# Changes to a nanobody against Protein rof

The target was Protein rof from an unclassified Pseudomonas: MNDSYQPIACDLYDYLEIACLHHYQLRIELTDGSELEAEAVNTAITANKEEFFVVRGTGGEQRLRMDRLLAITPLDAGASFGRVLLGNARC

The starting nanobody, numbered sequentially along its chain, was: QVQLQESGGGLVQPGGSLRLSCAASGSVFSVSSVGWYRQAPGKQREPVAISFLYGPTMYAEPVKGRFTISRDNAQNKVYLQMNSLKPEDTAVYYCWLRNRYTQRESWGQGTQVTVSS

The predicted pose of the binder on its target:
Amino acid sequence: MNDSYQPIACDLYDYLEIACLHHYQLRIELTDGSELEAEAVNTAITANKEEFFVVRGTGGEQRLRMDRLLAITPLDAGASFGRVLLGNARC
Amino acid sequence: QVQLQESGGGLVQPGGSLRLSCAASGSVFSVSSVGWYRQAPGKQREPVAISFLYGPTMYAEPVKGRFTISRDNAQNKVYLQMNSLKPEDTAVYYCWLRNRYTQRESWGQGTQVTVSS
């Protein structure tokens, strides 16, 4: 697994922000092949310029490194977008 | 520090239209999400319409189909066309931007929109 953070595509960041504004429940696929379901809460950036997607599941809030996200899919009825594949690109 | 200046608010009858305009100091729109929030008396400030750099435009559910946001990055302006206005649209409307890279937000001073017969 590559430990260096690499920024995600700029349009994909916008989808994460949209999900947070709507508080969508998401199916989240990670690059390691795992999945989870969680509510979108916020985005965050650390002093080292690593970007995180903050989500809330049954065990509480957790931070997911954005470059480890493979895809997100809103589960809410009437959501404004479907499954979005996330890629590794610089803005 | 980006300065935002709104214009276009006022009093309008139900069913009427207004166009809000917001001008920014400096060339920041090409790197920012920009849009409009509103705050009605006794309520929290809420997003109304947001134009993202790359993703789809967000509209709050009560305004879908009635409000249209547009931006002009070359002139550093963002607009909100508000049609079919209702009394519940009465609020102070704030221009807002968030720099994608610094995550710094900037807010205008607000412009009053009043929808009343």
């Amino acid at each position: 697994m590559n430990d260096s953070y690499q920024p995600i595509a700029c349009d994909l960041y916008d989808y994460l922000e949209i999900a947070c504004l709507h508080h969508y429940q998401l199916r989240i696929e990670l690059t390691d092949g795992s999945e989870l379901e969680a509510e979108a809460v916020n985005t965050a950036i650390t002093a080292n310029k690593e970007e995180f997607f903050v989500v809330r599941g049954t065990g509480g809030e957790q931070r997911l490194r954005m470059d480890r996200l493979l895809a997100i899919t809103p589960l809410d009825a009437g959501a404004s977008f479907g499954r979005v594949l996330l890629g590794n690109a610089r803005c | 520090q980006v300065q935002l200046q709104e214009s276009g608010g006022g009093l309008v009858q139900p069913g009427g239209s207004l166009r809000l305009s917001c001008a920014a100091s400096g060339s920041v729109f090409s790197v920012s999400s920009v849009g409009w929030y509103r705050q009605a008396p006794g309520k929290q400030r809420e997003p109304v319409a947001i134009s993202f750099l790359y993703g789809p435009t967000m509209y709050a559910e009560p305004v879908k189909g009635r409000f249209t946001i547009s931006r002009d990055n070359a002139q550093n302006k963002v607009y909100l066309q508000m049609n079919s206005l209702k009394p519940e649209d009465t609020a102070v409307y704030y221009c807002w931007l968030r720099n994608r890279y610094t995550q710094r937000e900037s807010w205008g001073q607000g412009t009053q929109v009043t929808v009343s017969s």

All structures and binding effects described here were computed, and none were measured.

## L53Y

The L53Y mutant, in CDR2, was predicted to bind less strongly than the starting design. Neither had a reliable pose on the target, so no contact explained the cost of replacing leucine with a larger aromatic side chain.

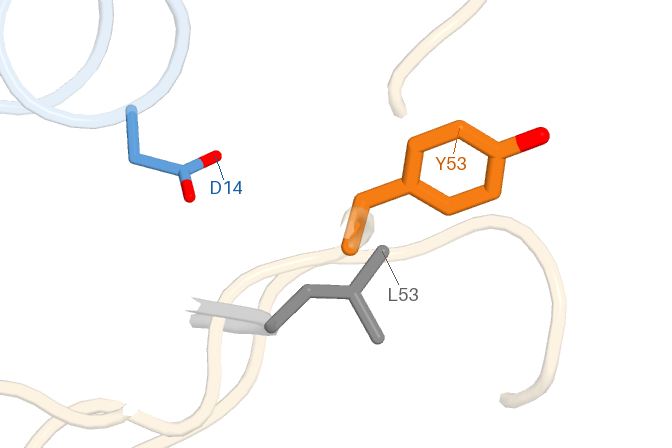
L53Y near target D14, with the old side chain in gray, the new one in orange and the target in blue. Throughout, dashed lines are the polar contacts of just the one model drawn; the text goes by what most predictions agree on, which may be fewer bonds.

## Y101E

Modelled next was Y101E in CDR3, which appeared to leave binding unaffected. It exchanged an aromatic ring for a negative charge, but the pose remained uncertain, and the change was not kept.

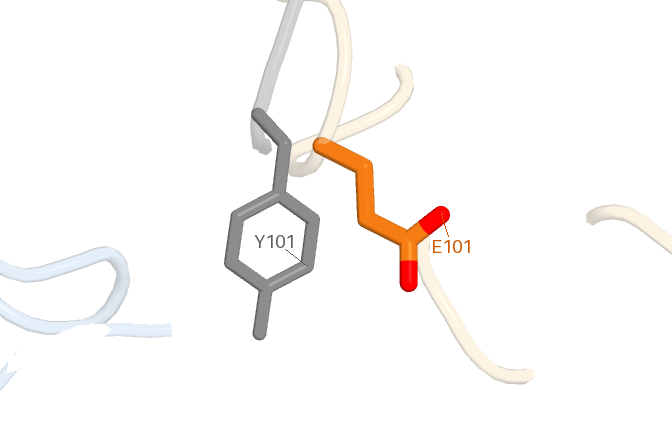
Y101E, with the old binder laid onto the new pose and no target residue close enough to draw.

## Y54D

In the calculations, Y54D in CDR2 appeared to compromise binding. Neither the tyrosine nor the smaller, acidic aspartate gave a dependable pose from which to read a cause.

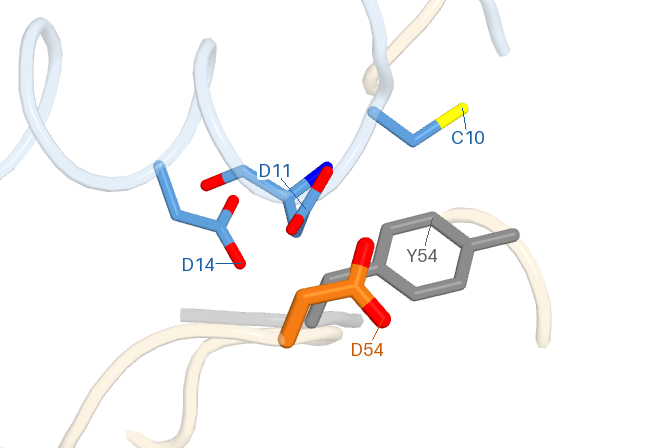
Y54D with target C10, D11 and D14.

## G55K

The G55K mutant was expected to bind more weakly than the starting design. A long, charged lysine replaced a flexible glycine in CDR2 and may have restricted the loop, though there was no settled pose to check this against.

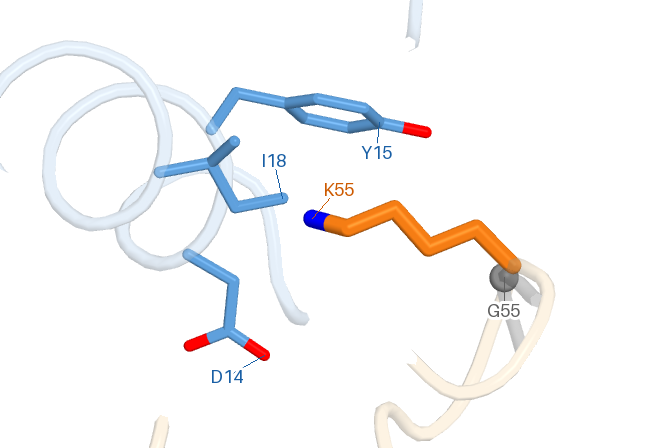
G55K with target D14, Y15 and I18, the old binder laid onto the new pose.

## R100Y in the starting design

The model suggested that R100Y in CDR3 impaired binding. The change removed a positive charge, but with both poses uncertain I could not tie the loss to a particular target residue.

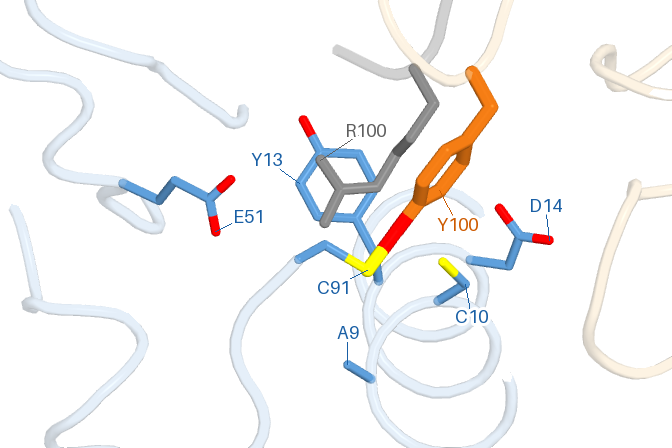
R100Y with target residues including C10, Y13, D14 and E51.

## R98M

R98M, also in CDR3, was computed to be neutral. The arginine had no reliable placement, and the uncharged methionine made no consistent contact with the target. R98 stayed.

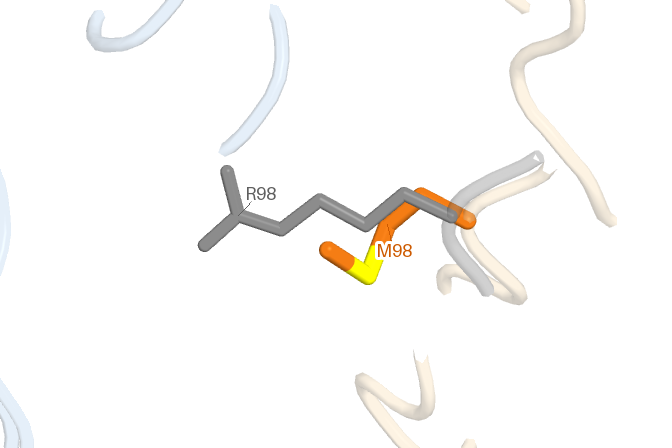
R98M, with the old binder laid onto the new pose and no target residue within drawing range.

## R100W

The R100W mutant seemed, in the prediction, to bind less strongly than the starting design. The pose was again unresolved. Both aromatic replacements had now fared worse than arginine, hinting that its charge or flexibility mattered.

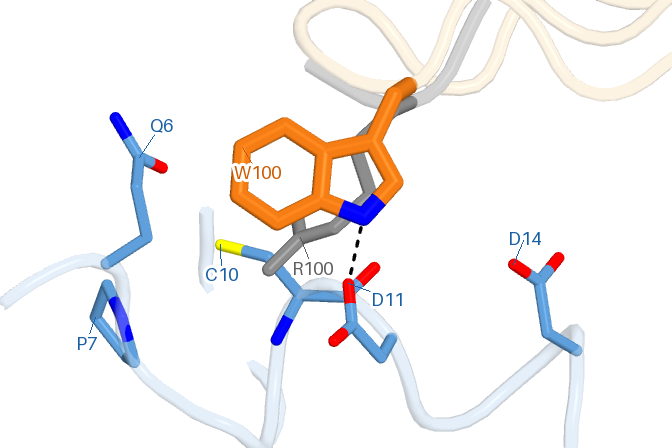
R100W with target Q6, P7, C10, D11 and D14, the old binder laid onto the new pose.

## V28I

Modelling V28I in CDR1 left binding about where it was. This small addition of hydrophobic bulk did not settle the pose, and the starting sequence remained the best design so far.

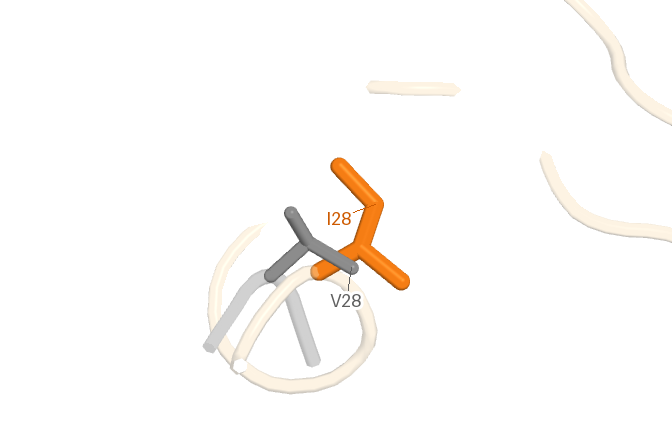
V28I, with no target residue near enough to be shown.

## Y54G

Y54G was predicted to boost binding. Where the tyrosine had given no reliable pose, the backbone of G54 now hydrogen-bonded to target D14. Glycine can adopt backbone angles unfavorable to other residues, and having no side chain may have let CDR2 approach this carboxylate. That would also fit the poorer result with aspartate, which lacks that freedom and could repel D14. The change was carried forward.

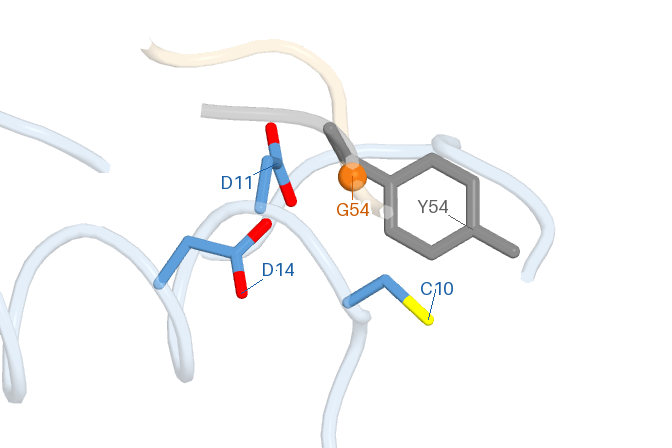
Y54G with target C10, D11 and D14.

## Y101W

The Y101W mutant was predicted to bind more strongly than the best design so far. The tyrosine had only grazed target C10 and C91, whereas the tryptophan lay against target P7, I45 and E51. Its broad ring probably suited the nonpolar surfaces of the proline and isoleucine.

The rest of the interface shifted too. Binder S33 gained a hydrogen bond to target E17, and binder R98 gained bonds to target N42 and T43. Meanwhile, binder P56 lost its packing against target Y15, and binder M58 came away from target I18 and H22. The benefit may therefore have extended beyond the ring itself. W101 was kept alongside G54.

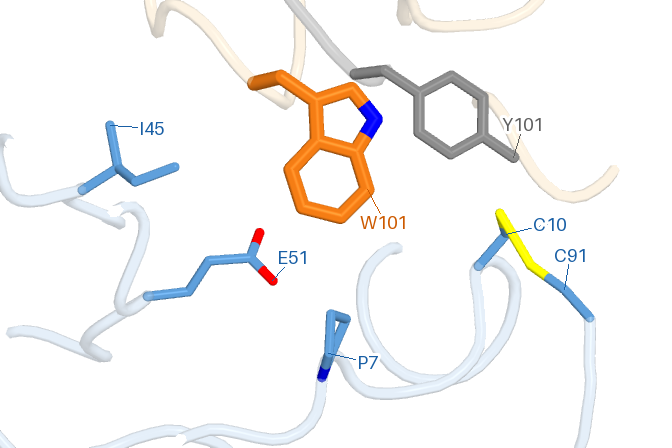
Y101W with target P7, C10, I45, E51 and C91.

## W101V

When W101V was modelled, it appeared to impair binding severely. The tryptophan had rested on target P7, I45 and E51, and with valine the binder had no trustworthy pose. A short, branched side chain presumably could not span that surface, so hydrophobicity alone seemed insufficient. W101 stayed.

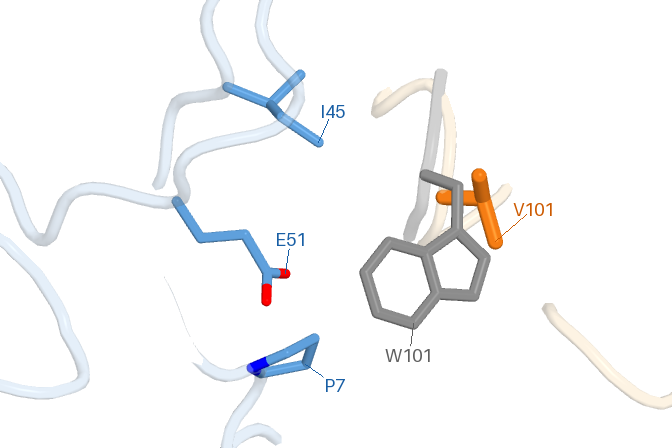
W101V with target P7, I45 and E51, the mutant laid onto the earlier design's pose.

## F52K

By the calculation, F52K in CDR2 badly compromised binding. The phenylalanine had packed against D14, E17 and I18 on a target helix, and the lysine mutant lost its defined pose. A positive charge might look attractive beside those acidic residues, but the ring's flat packing surface was probably worth more. F52 was retained.

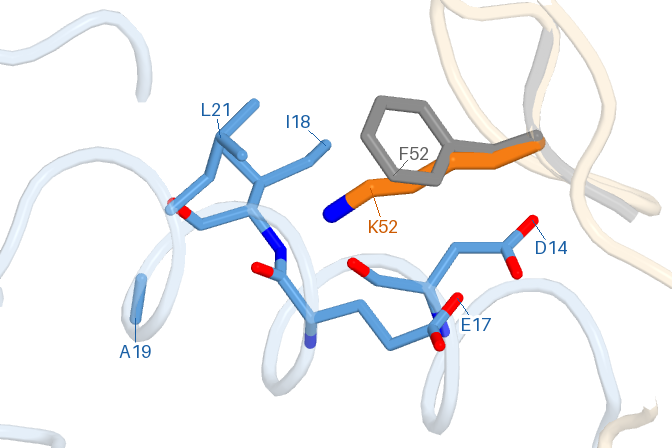
F52K with target D14, E17, I18, A19 and L21, the mutant laid onto the earlier design's pose.

## R98N

The R98N mutant was expected to bind far less strongly than the best design so far. The arginine had hydrogen-bonded to target N42 and T43, including the T43 backbone, while asparagine left the pose undetermined. Asparagine can donate hydrogen bonds too, but it was probably too short to reach that strand. The neutral R98M result had come in the starting design, before these bonds appeared. R98 was kept.

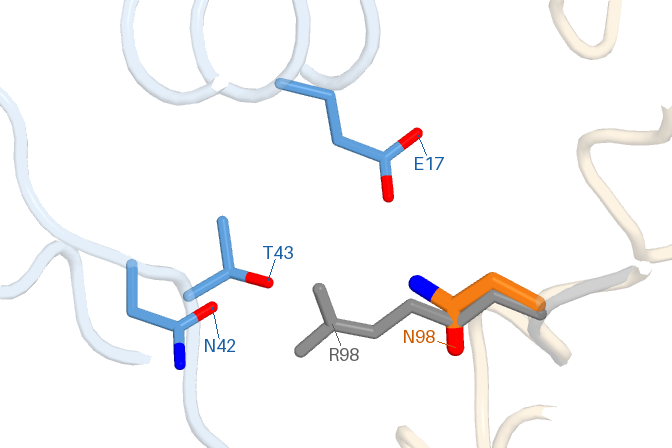
R98N with target E17, N42 and T43, the mutant laid onto the earlier design's pose.

## S33A

S33A in CDR1 had no clear effect on modelled binding. The serine's hydrogen bond to target E17 disappeared, and alanine made no steady contact in its place. Elsewhere, binder M58 regained its packing on target H22, and binder Q103 lost a hydrogen bond to target T43. Either the serine's bond contributed little or the rearrangement offset its loss. The change was not kept.

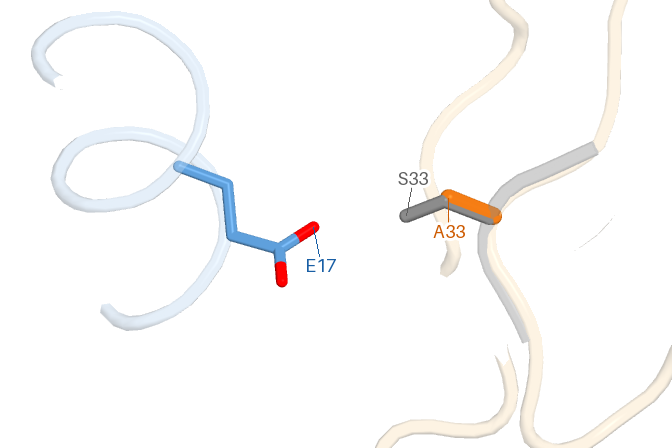
S33A with target E17.

## R100Y in the Y54G/Y101W design

In this background, R100Y was computed to weaken binding sharply. The arginine had formed a salt bridge with target E51, hydrogen-bonded to the backbone of target I8 and packed against target Y13. With tyrosine, no dependable pose remained. A ring might supply packing but cannot pair charges with E51, which could also account for both earlier aromatic results. R100 stayed.

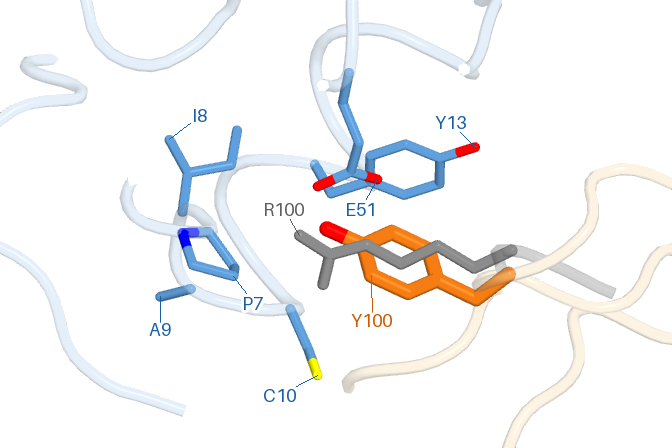
R100Y with target residues including I8, Y13 and E51, the mutant laid onto the earlier design's pose.

## P56M

The P56M mutant, in CDR2, was predicted to bind far more strongly than the best design so far. Proline had only packed against target D14. Methionine kept that contact, extended the packing to target Y15 and I18, and hydrogen-bonded to D14 through its backbone. Binder G55 also gained a backbone bond to D14, and binder Q103 gained packing on target T43.

Proline has no backbone NH, so replacing it supplied a donor and probably let the loop close around the carboxylate, while the flexible side chain covered nonpolar surface on the helix. This mutant could not separate the two effects. The change was kept.

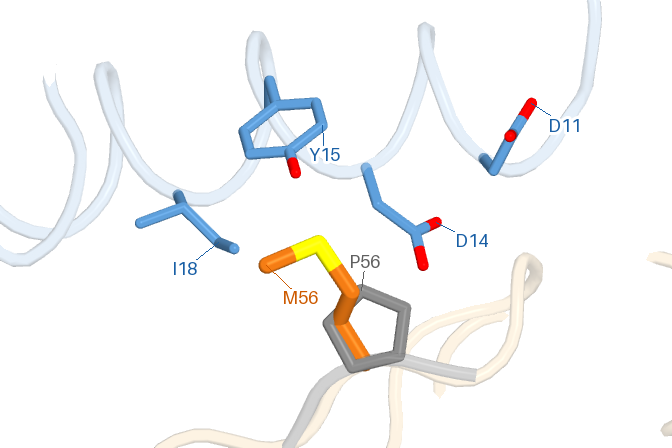
P56M with target D11, D14, Y15 and I18.

## The design with Y54G, P56M and Y101W

The best design overall combined these three changes. It had a confidently modelled interface and was predicted to bind far better than the start.

Its sequence was: QVQLQESGGGLVQPGGSLRLSCAASGSVFSVSSVGWYRQAPGKQREPVAISFLGGMTMYAEPVKGRFTISRDNAQNKVYLQMNSLKPEDTAVYYCWLRNRWTQRESWGQGTQVTVSS

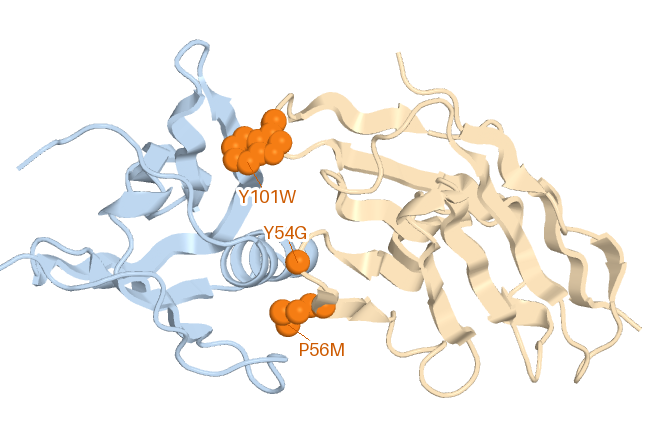
The final complex, with the target in pale blue, the binder in pale orange and the side chains changed from the start as orange spheres.

## What this target wants from a binder

The predictions favored a CDR2 loop that gathered around target D14, with backbone hydrogen bonds from binder L53 through M56. Glycine suited position 54, and methionine at 56 offered both a backbone NH and packing on target Y15 and I18. Binder F52 supplied an aromatic face for target D14, E17 and I18. Binder P47, I50 and M58 packed on target L21, though they were never varied.

In CDR3, the predictions favored long arginines: R98 to reach target N42 and the T43 backbone, and R100 to engage target E51, Y13 and the I8 backbone. Position 101 did best with a broad tryptophan, which finally rested on target P7 and E51. Binder Q103, also untested, bonded to target Y13 and T43 and packed along target T43 to I45. The hydroxyl of binder S33 appeared dispensable.

The clearest things to avoid, by these predictions, were lysine at 52, proline at 56, asparagine at 98, aromatics at 100 and valine at 101. Tyrosine or aspartate at 54, tyrosine at 53 and lysine at 55 were also disfavored, although those designs had no reliable pose to show why.